User: The target is a YbgA family protein from Oceanospirillales.

Target sequence: MADIYTSYHALLQHHSRQKYRLMAHHYEGYRELGRYLAQAHDQPLDNVVQHYRERFEYHMAFPATRKSHTNVLQHIFGYLKREIDSASKRDILASIEAYRLGQTSLDVPLTLLDRYIQRFGSDYIRQQSYLNPGLHESDTRSHT

Starting binder: MSERERLRREIEQVQRRVERLEEEYDAYKAGPNQNSDTYARIDAADEELFRLYMRLYALRRALR

Backbone model:
Amino acid sequence: MADIYTSYHALLQHHSRQKYRLMAHHYEGYRELGRYLAQAHDQPLDNVVQHYRERFEYHMAFPATRKSHTNVLQHIFGYLKREIDSASKRDILASIEAYRLGQTSLDVPLTLLDRYIQRFGSDYIRQQSYLNPGLHESDTRSHT
Amino acid sequence: MSERERLRREIEQVQRRVERLEEEYDAYKAGPNQNSDTYARIDAADEELFRLYMRLYALRRALR
């Protein structure tokens, strides 16, 4: 997918949308790549894109777990905490807890969170690739 | 003061903010995750760090 890497601006936008995917897999990668991009001013774009891809794939190769996904869901819930009523907060937290305990698949709390984020979330959190269920195909399909 | 001197000074200012914020982030991450307020601080620090990293790139590119 070369289209998302056609400019430095496009690469920066792509990186900002990968925060919670990287948090689930290997969170150090989010800061590593952010620092790298801040220091890439003297490099040809093709080299920056190649390095970014290689390091992104390296970090994404660390497995996400039920525990790391639970952590991410709790972070994302924080964007809603002051925006929604107590009953909705309790529903979301109960859904996250059910996932943590192995009672449901990731899709359950993720779909619930995404519904609230689309309505009440900022543009930043709405654009997170983590909220796209297709990007968790291996994780969500393991629960069929 | 020259444009290059202004850019260097601004880079230094932004770099100091980055360093301070990275120290705060590392402290939040290393501490026990006690509640959603800790998560909010981590997330706010990440959002600010991203903005500062983008600013550093733009400034350093302008200095080239």

All structures and binding outcomes here are computed rather than measured. Is D43M/D46W an upgrade for the binder?

Advisor: No, a large predicted downgrade. The binder's Asp43 and Asp46 both form salt bridges with target Lys19. Asp43 also hydrogen-bonds to target Tyr20 and His75, and Asp46 to target Tyr27. The variant cannot be placed reliably, probably because bulky, uncharged side chains suit this polar patch poorly. The starting binder remains the working design.

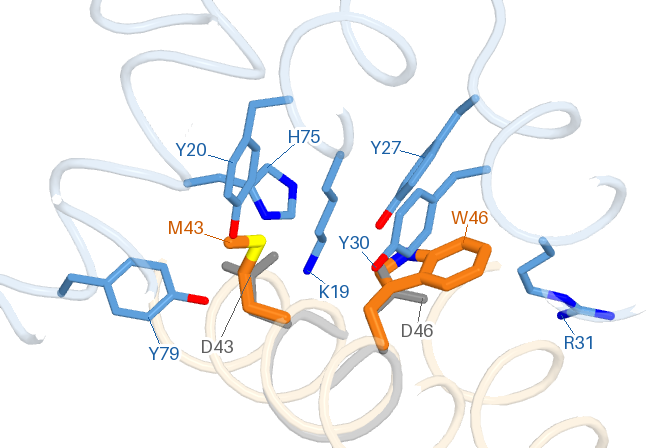
D43M/D46W overlaid on the earlier pose near target Lys19, Tyr27 and His75, with old side chains gray, new ones orange and target residues blue. In every panel, a dashed line is a polar contact in that particular model; some don't hold up in repeat predictions, and the text doesn't count them.

User: Is Y57A predicted to strengthen or weaken binding?

Advisor: It is predicted to weaken it, so Tyr57 stays. This binder ring lies against target Tyr8, Ala38, Ala40 and His41, while alanine reaches only Tyr8. The lost packing may be what costs binding in this design.

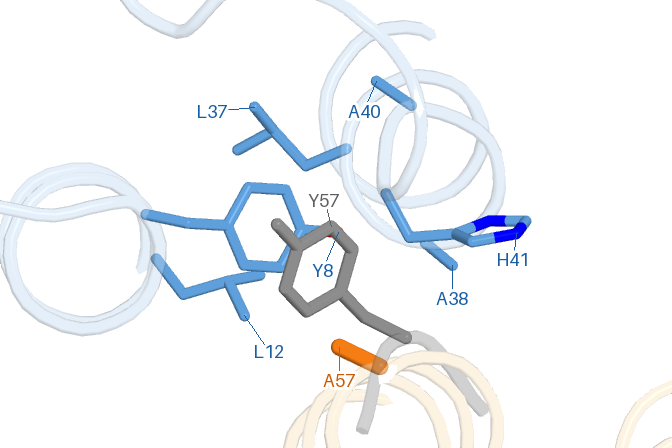
Y57A beside target Tyr8, Ala38, Ala40 and His41.

User: Should I expect L49S to leave binding intact, or change it?

Advisor: Expect a change for the worse, so the swap is dropped. Binder Leu49 only grazes target Arg31, and serine makes no lasting contact, so the interface explains little. Serine may support the binder's second helix less well.

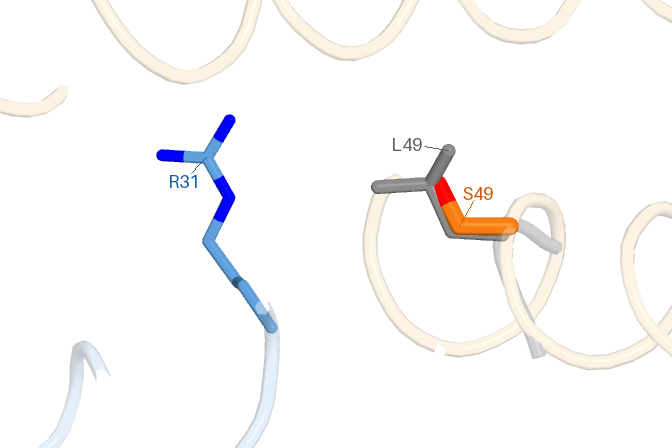
L49S near target Arg31.

User: Any binding penalty from Y53W?

Advisor: None; it's a predicted bonus, and Trp53 joins the working design. On the binder's second helix, Tyr53 rests against target Gly34, Arg35 and Ala38. Tryptophan keeps Gly34 and Ala38 and trades Arg35 for target Tyr30 and Arg31, while binder Tyr57 gains target Leu12. The broader ring plausibly covers more of the target helix where Gly34 leaves room.

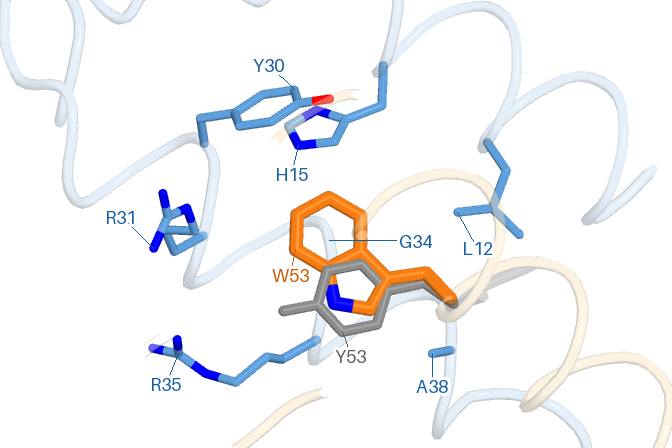
Y53W against target Tyr30, Arg31, Gly34, Arg35 and Ala38.

User: How does M54F/L56N look for binding?

Advisor: Poor; predicted binding deteriorates sharply, and neither swap is kept. Binder Phe54 touches target His9 and Leu12 as methionine does, but Asn56 only brushes target Ala38, where leucine sits snugly. Binder Phe50 also loses target Gln13, and binder Arg60 loses its hydrogen bond to the Ala38 backbone. Either swap could be responsible.

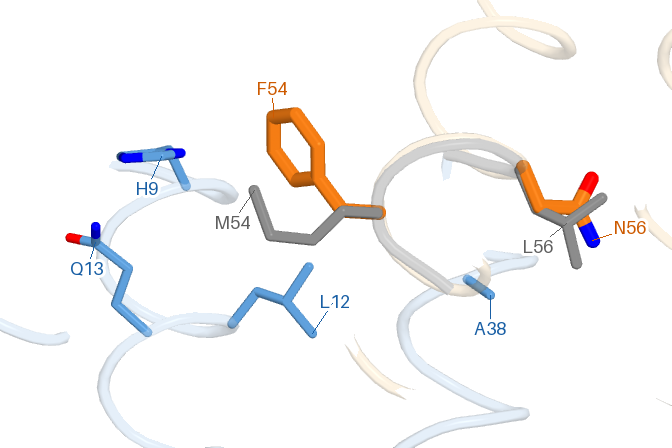
M54F/L56N with target His9, Leu12, Gln13 and Ala38.

User: Does the Y25H/Y57G variant bind more tightly than the working design?

Advisor: Yes, it is predicted to bind more tightly, and both swaps carry forward. On the binder's first helix, Tyr25 leans on target Tyr27 and Arg31; histidine hydrogen-bonds to both and still lies against Tyr27. Binder Gly57 gives up the ring's contacts with target Tyr8, Leu12 and His41 and just skims Ala38. Meanwhile, binder Lys29, Met54 and Arg61 gain target Tyr27, Gln13 and Tyr8, respectively. These gains may outweigh the missing ring, but this step cannot credit either swap alone.

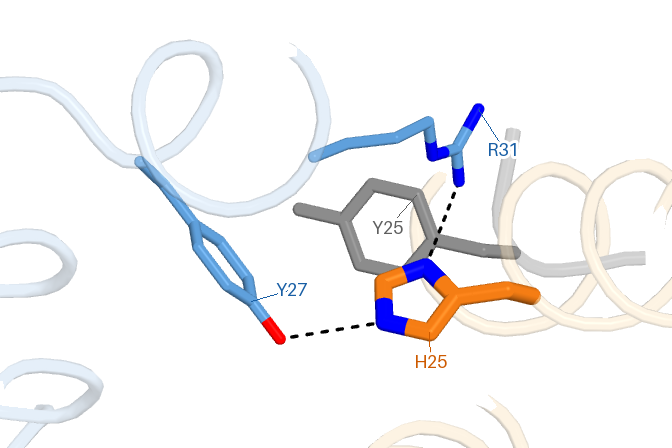
Y25H beside target Tyr27 and Arg31.

User: Is D43N/R61Y an upgrade?

Advisor: No, a steep downgrade in the predictions, so both are set aside. Binder Asn43 retains hydrogen bonds to target Tyr20 and His75 but, being neutral, loses the Lys19 salt bridge. Binder position 61 shifts from target Tyr8 to Ile4, Tyr5 and His41, and binder Arg64 stops packing against His41.

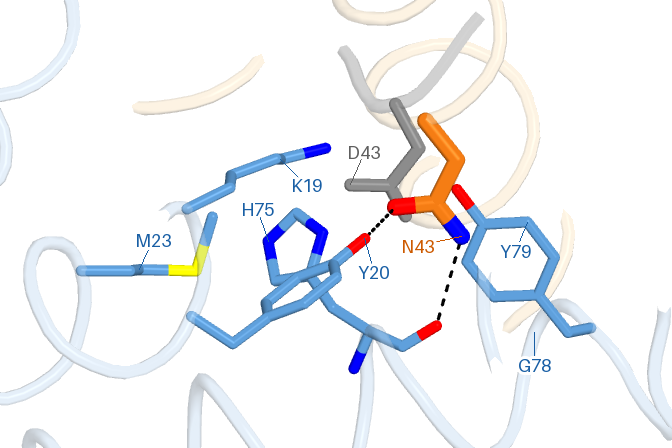
D43N among target Lys19, Tyr20, His75 and Tyr79.

User: Is E19A/D43N predicted to strengthen or weaken binding?

Advisor: It is predicted to weaken it greatly, and the working design stands. Binder position 19 has no stable target contact as glutamate or alanine. Asn43 again forfeits the bridge to target Lys19, and binder Lys29 leaves target Tyr27. A new salt bridge from binder Asp37 to target Lys81 apparently cannot compensate.

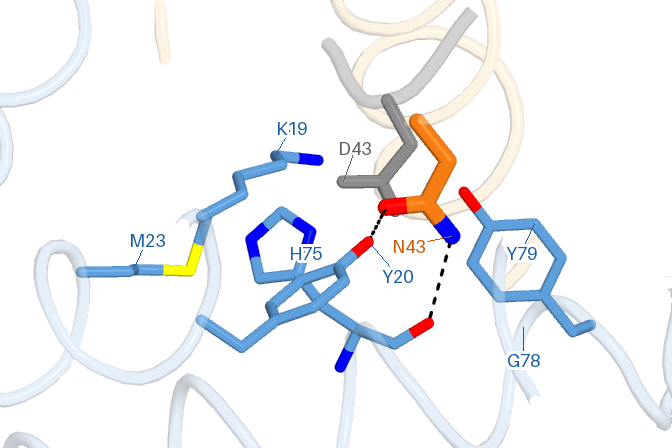
D43N with target Lys19, Tyr20 and His75.

User: Should I expect D43N/R55L to leave binding intact, or change it?

Advisor: Expect it to worsen, so neither swap stays. Binder position 55 makes no lasting target contact before or after. That points toward Asn43 and its missing charge pairing with target Lys19, a loss that binder Arg61's new contact with target Tyr5 does not seem to offset.

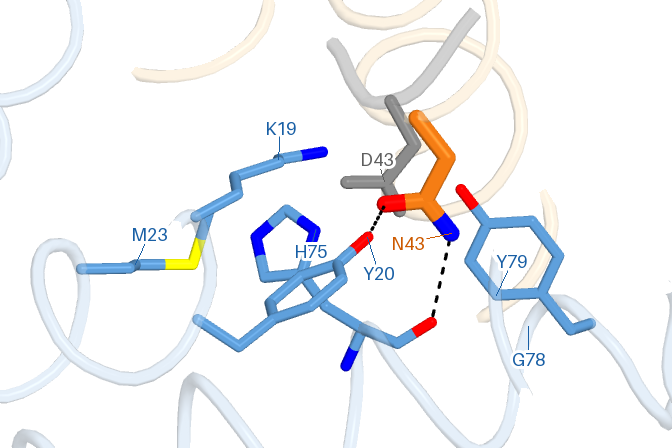
D43N near target Lys19, His75 and Tyr79.

User: Any binding penalty from Y39Q/D43N?

Advisor: Yes, a heavy predicted penalty, and the pair is discarded. Binder Tyr39 hydrogen-bonds to target Asn71 and lies against Gln74 and His75; glutamine keeps only the His75 contact. Binder Asn43 loses both the bridge to target Lys19 and the hydrogen bond to His75. The swaps seem to loosen the same patch together.

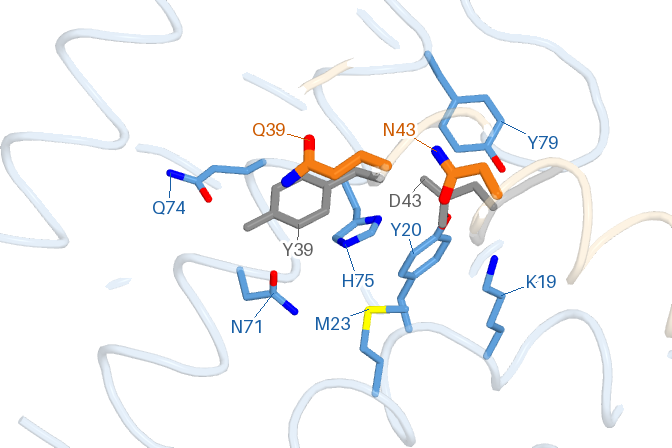
Y39Q/D43N with target Lys19, Asn71, Gln74 and His75.

User: How does D43N/A58E look for binding?

Advisor: Poor; modelled binding declines, so the working design is unchanged. Neither alanine nor glutamate at binder position 58 steadily engages the target, and Asn43 lacks the bridge to target Lys19. The pair preserves net charge, which suggests that the location of the charge matters.

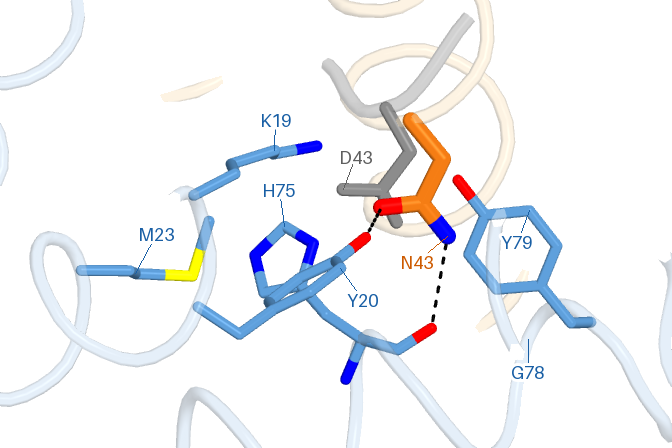
D43N beside target Lys19, Tyr20 and Tyr79.

User: Does the D43Y variant bind more tightly than the working design?

Advisor: No; predicted binding is far weaker, and Asp43 stays. No dependable bound arrangement emerges, so the new contacts are unknown. Tyrosine removes the charge facing target Lys19 and is probably too large for the space by target Tyr20, His75 and Tyr79.

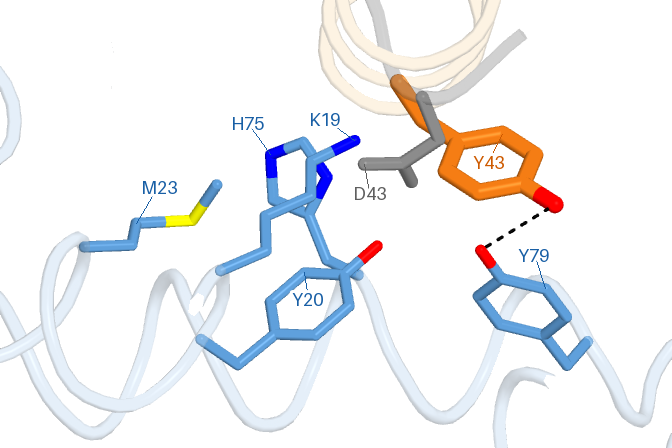
D43Y with target Lys19, Tyr20, His75 and Tyr79.

User: Is D43N alone an upgrade?

Advisor: No, a predicted downgrade, and it is not adopted. Asparagine has nearly aspartate's shape, keeps the hydrogen bonds to target Tyr20 and His75, and adds one to the His75 backbone. The lost Lys19 salt bridge is therefore the likely cost. Binder Tyr39 and Asp46 also lose target Asn71 and Tyr30, respectively, as happens at those positions in every Asn43 variant. The larger drops with R61Y, E19A or Y39Q suggest that those swaps add harm, though E19A has no direct contact to explain it.

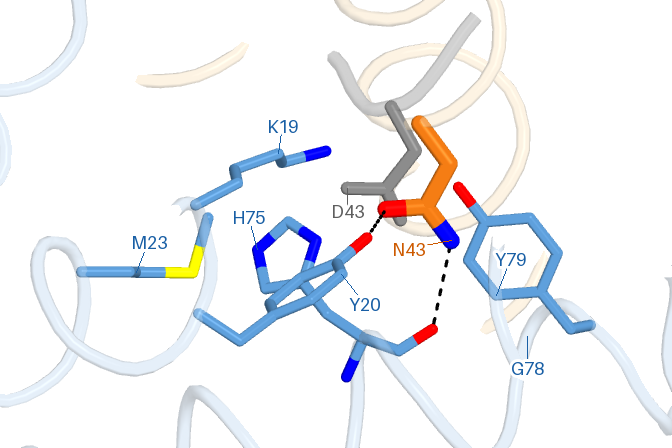
D43N alongside target Lys19, Tyr20, Met23 and His75.

User: Is L56K predicted to strengthen or weaken binding?

Advisor: It is predicted to weaken it, so the binder keeps Leu56. Lysine still touches target Ala38, but binder Arg60 loses its hydrogen bond to that residue's backbone. Binder Tyr39 and Arg61 also let go of target Asn71 and Tyr8, respectively. Nonpolar leucine may be a better neighbor for alanine's methyl group.

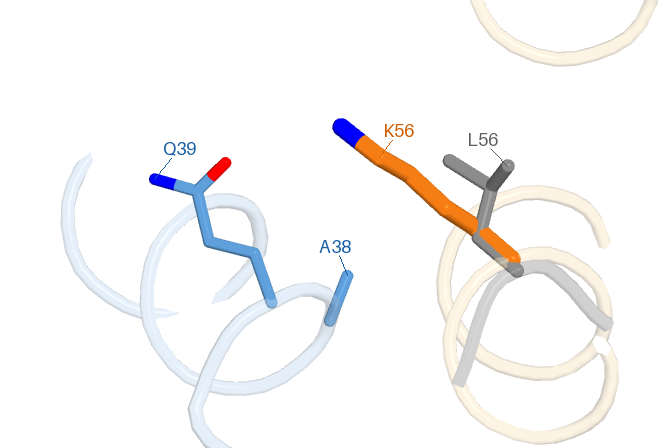
L56K beside target Ala38 and Gln39.

User: Should I expect E47R to leave binding intact, or change it?

Advisor: Expect a change for the worse, so Glu47 remains. This binder glutamate hydrogen-bonds to target Tyr79 and nestles against it and Tyr124. Arginine keeps only Tyr124, plausibly because it cannot accept a hydrogen bond from the tyrosine hydroxyl as a carboxylate can.

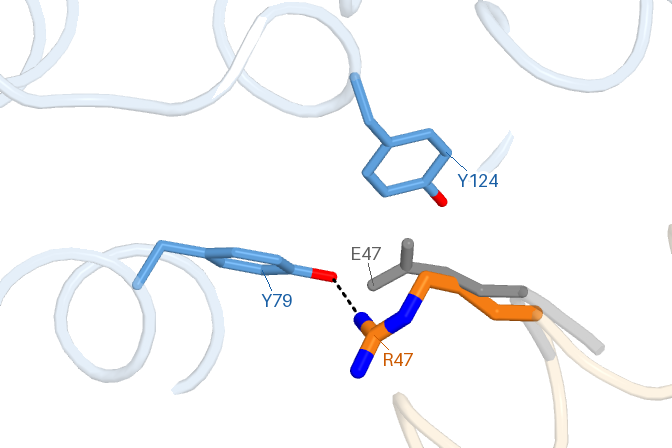
E47R with target Tyr79 and Tyr124.

User: Any binding penalty from D37Y?

Advisor: None predicted, and no bonus either, so the working design keeps Asp37. Neither side chain holds a steady contact with the target, which fits the lack of effect.

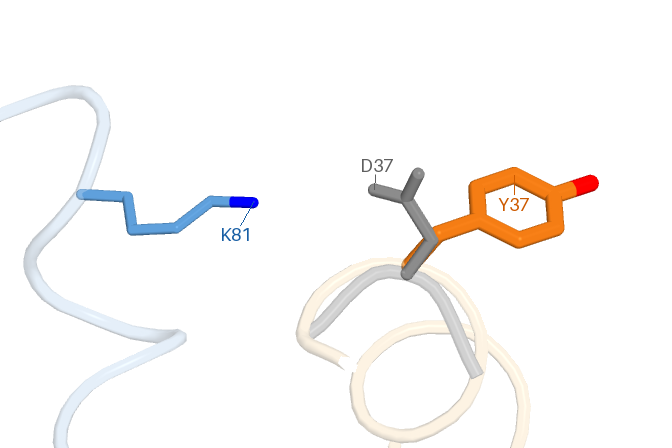
D37Y near target Lys81.

User: How does D46W/E47W look for binding?

Advisor: Very poor; computed binding falls steeply, and both swaps are dropped. Binder Asp46 pairs with target Lys19 and hydrogen-bonds to Tyr27, while binder Glu47 bonds to target Tyr79. The variant has no trustworthy placement, presumably because the tryptophans erase those polar links and crowd the interface.

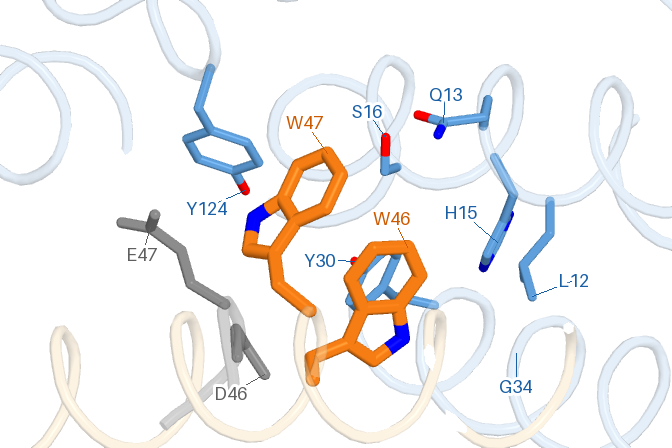
D46W/E47W overlaid on the earlier pose near target Leu12, Ser16, Tyr30 and Tyr124.

User: Which design is best overall, and what does this target want?

Advisor: The best carries Y25H/Y53W/Y57G. It is predicted to bind far better than the start, with a confidently modelled interface.

Final binder: MSERERLRREIEQVQRRVERLEEEHDAYKAGPNQNSDTYARIDAADEELFRLWMRLGALRRALR

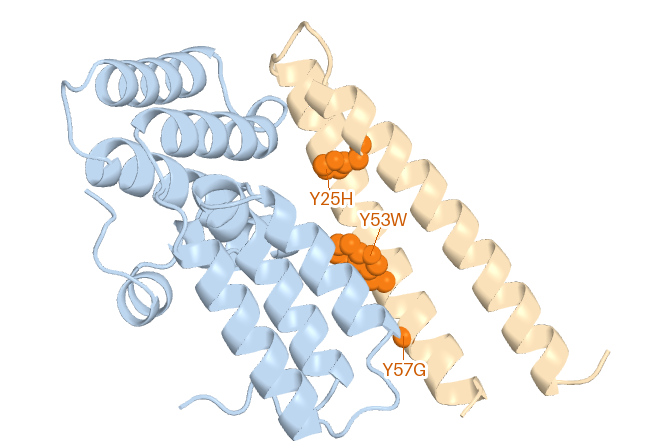
The whole final complex, with the target pale blue, the binder pale orange and side chains that differ from the start as orange spheres.

The predictions favor an acidic cluster on the binder's second helix: Asp43 and Asp46 facing target Lys19, and Glu47 facing target Tyr79. The evidence is clearest for Asp43, where even asparagine falls short. Nearby, the favored design keeps Tyr39's ring against target Gln74 and His75.

Further along, they favor nonpolar packing, with binder Trp53 over target Gly34, Leu56 on target Ala38, and Phe50 and Met54 by target Leu12. Binder Leu49 is preferred to serine despite scant contact. On the first helix, hydrogen-bonding His25 is favored together with Gly57 on the second, although trimming Tyr57 to alanine alone lowers predicted binding.

The predictions argue against neutralizing or reversing the acidic cluster, crowding it with large rings, or putting polar side chains at binder positions 49 and 56.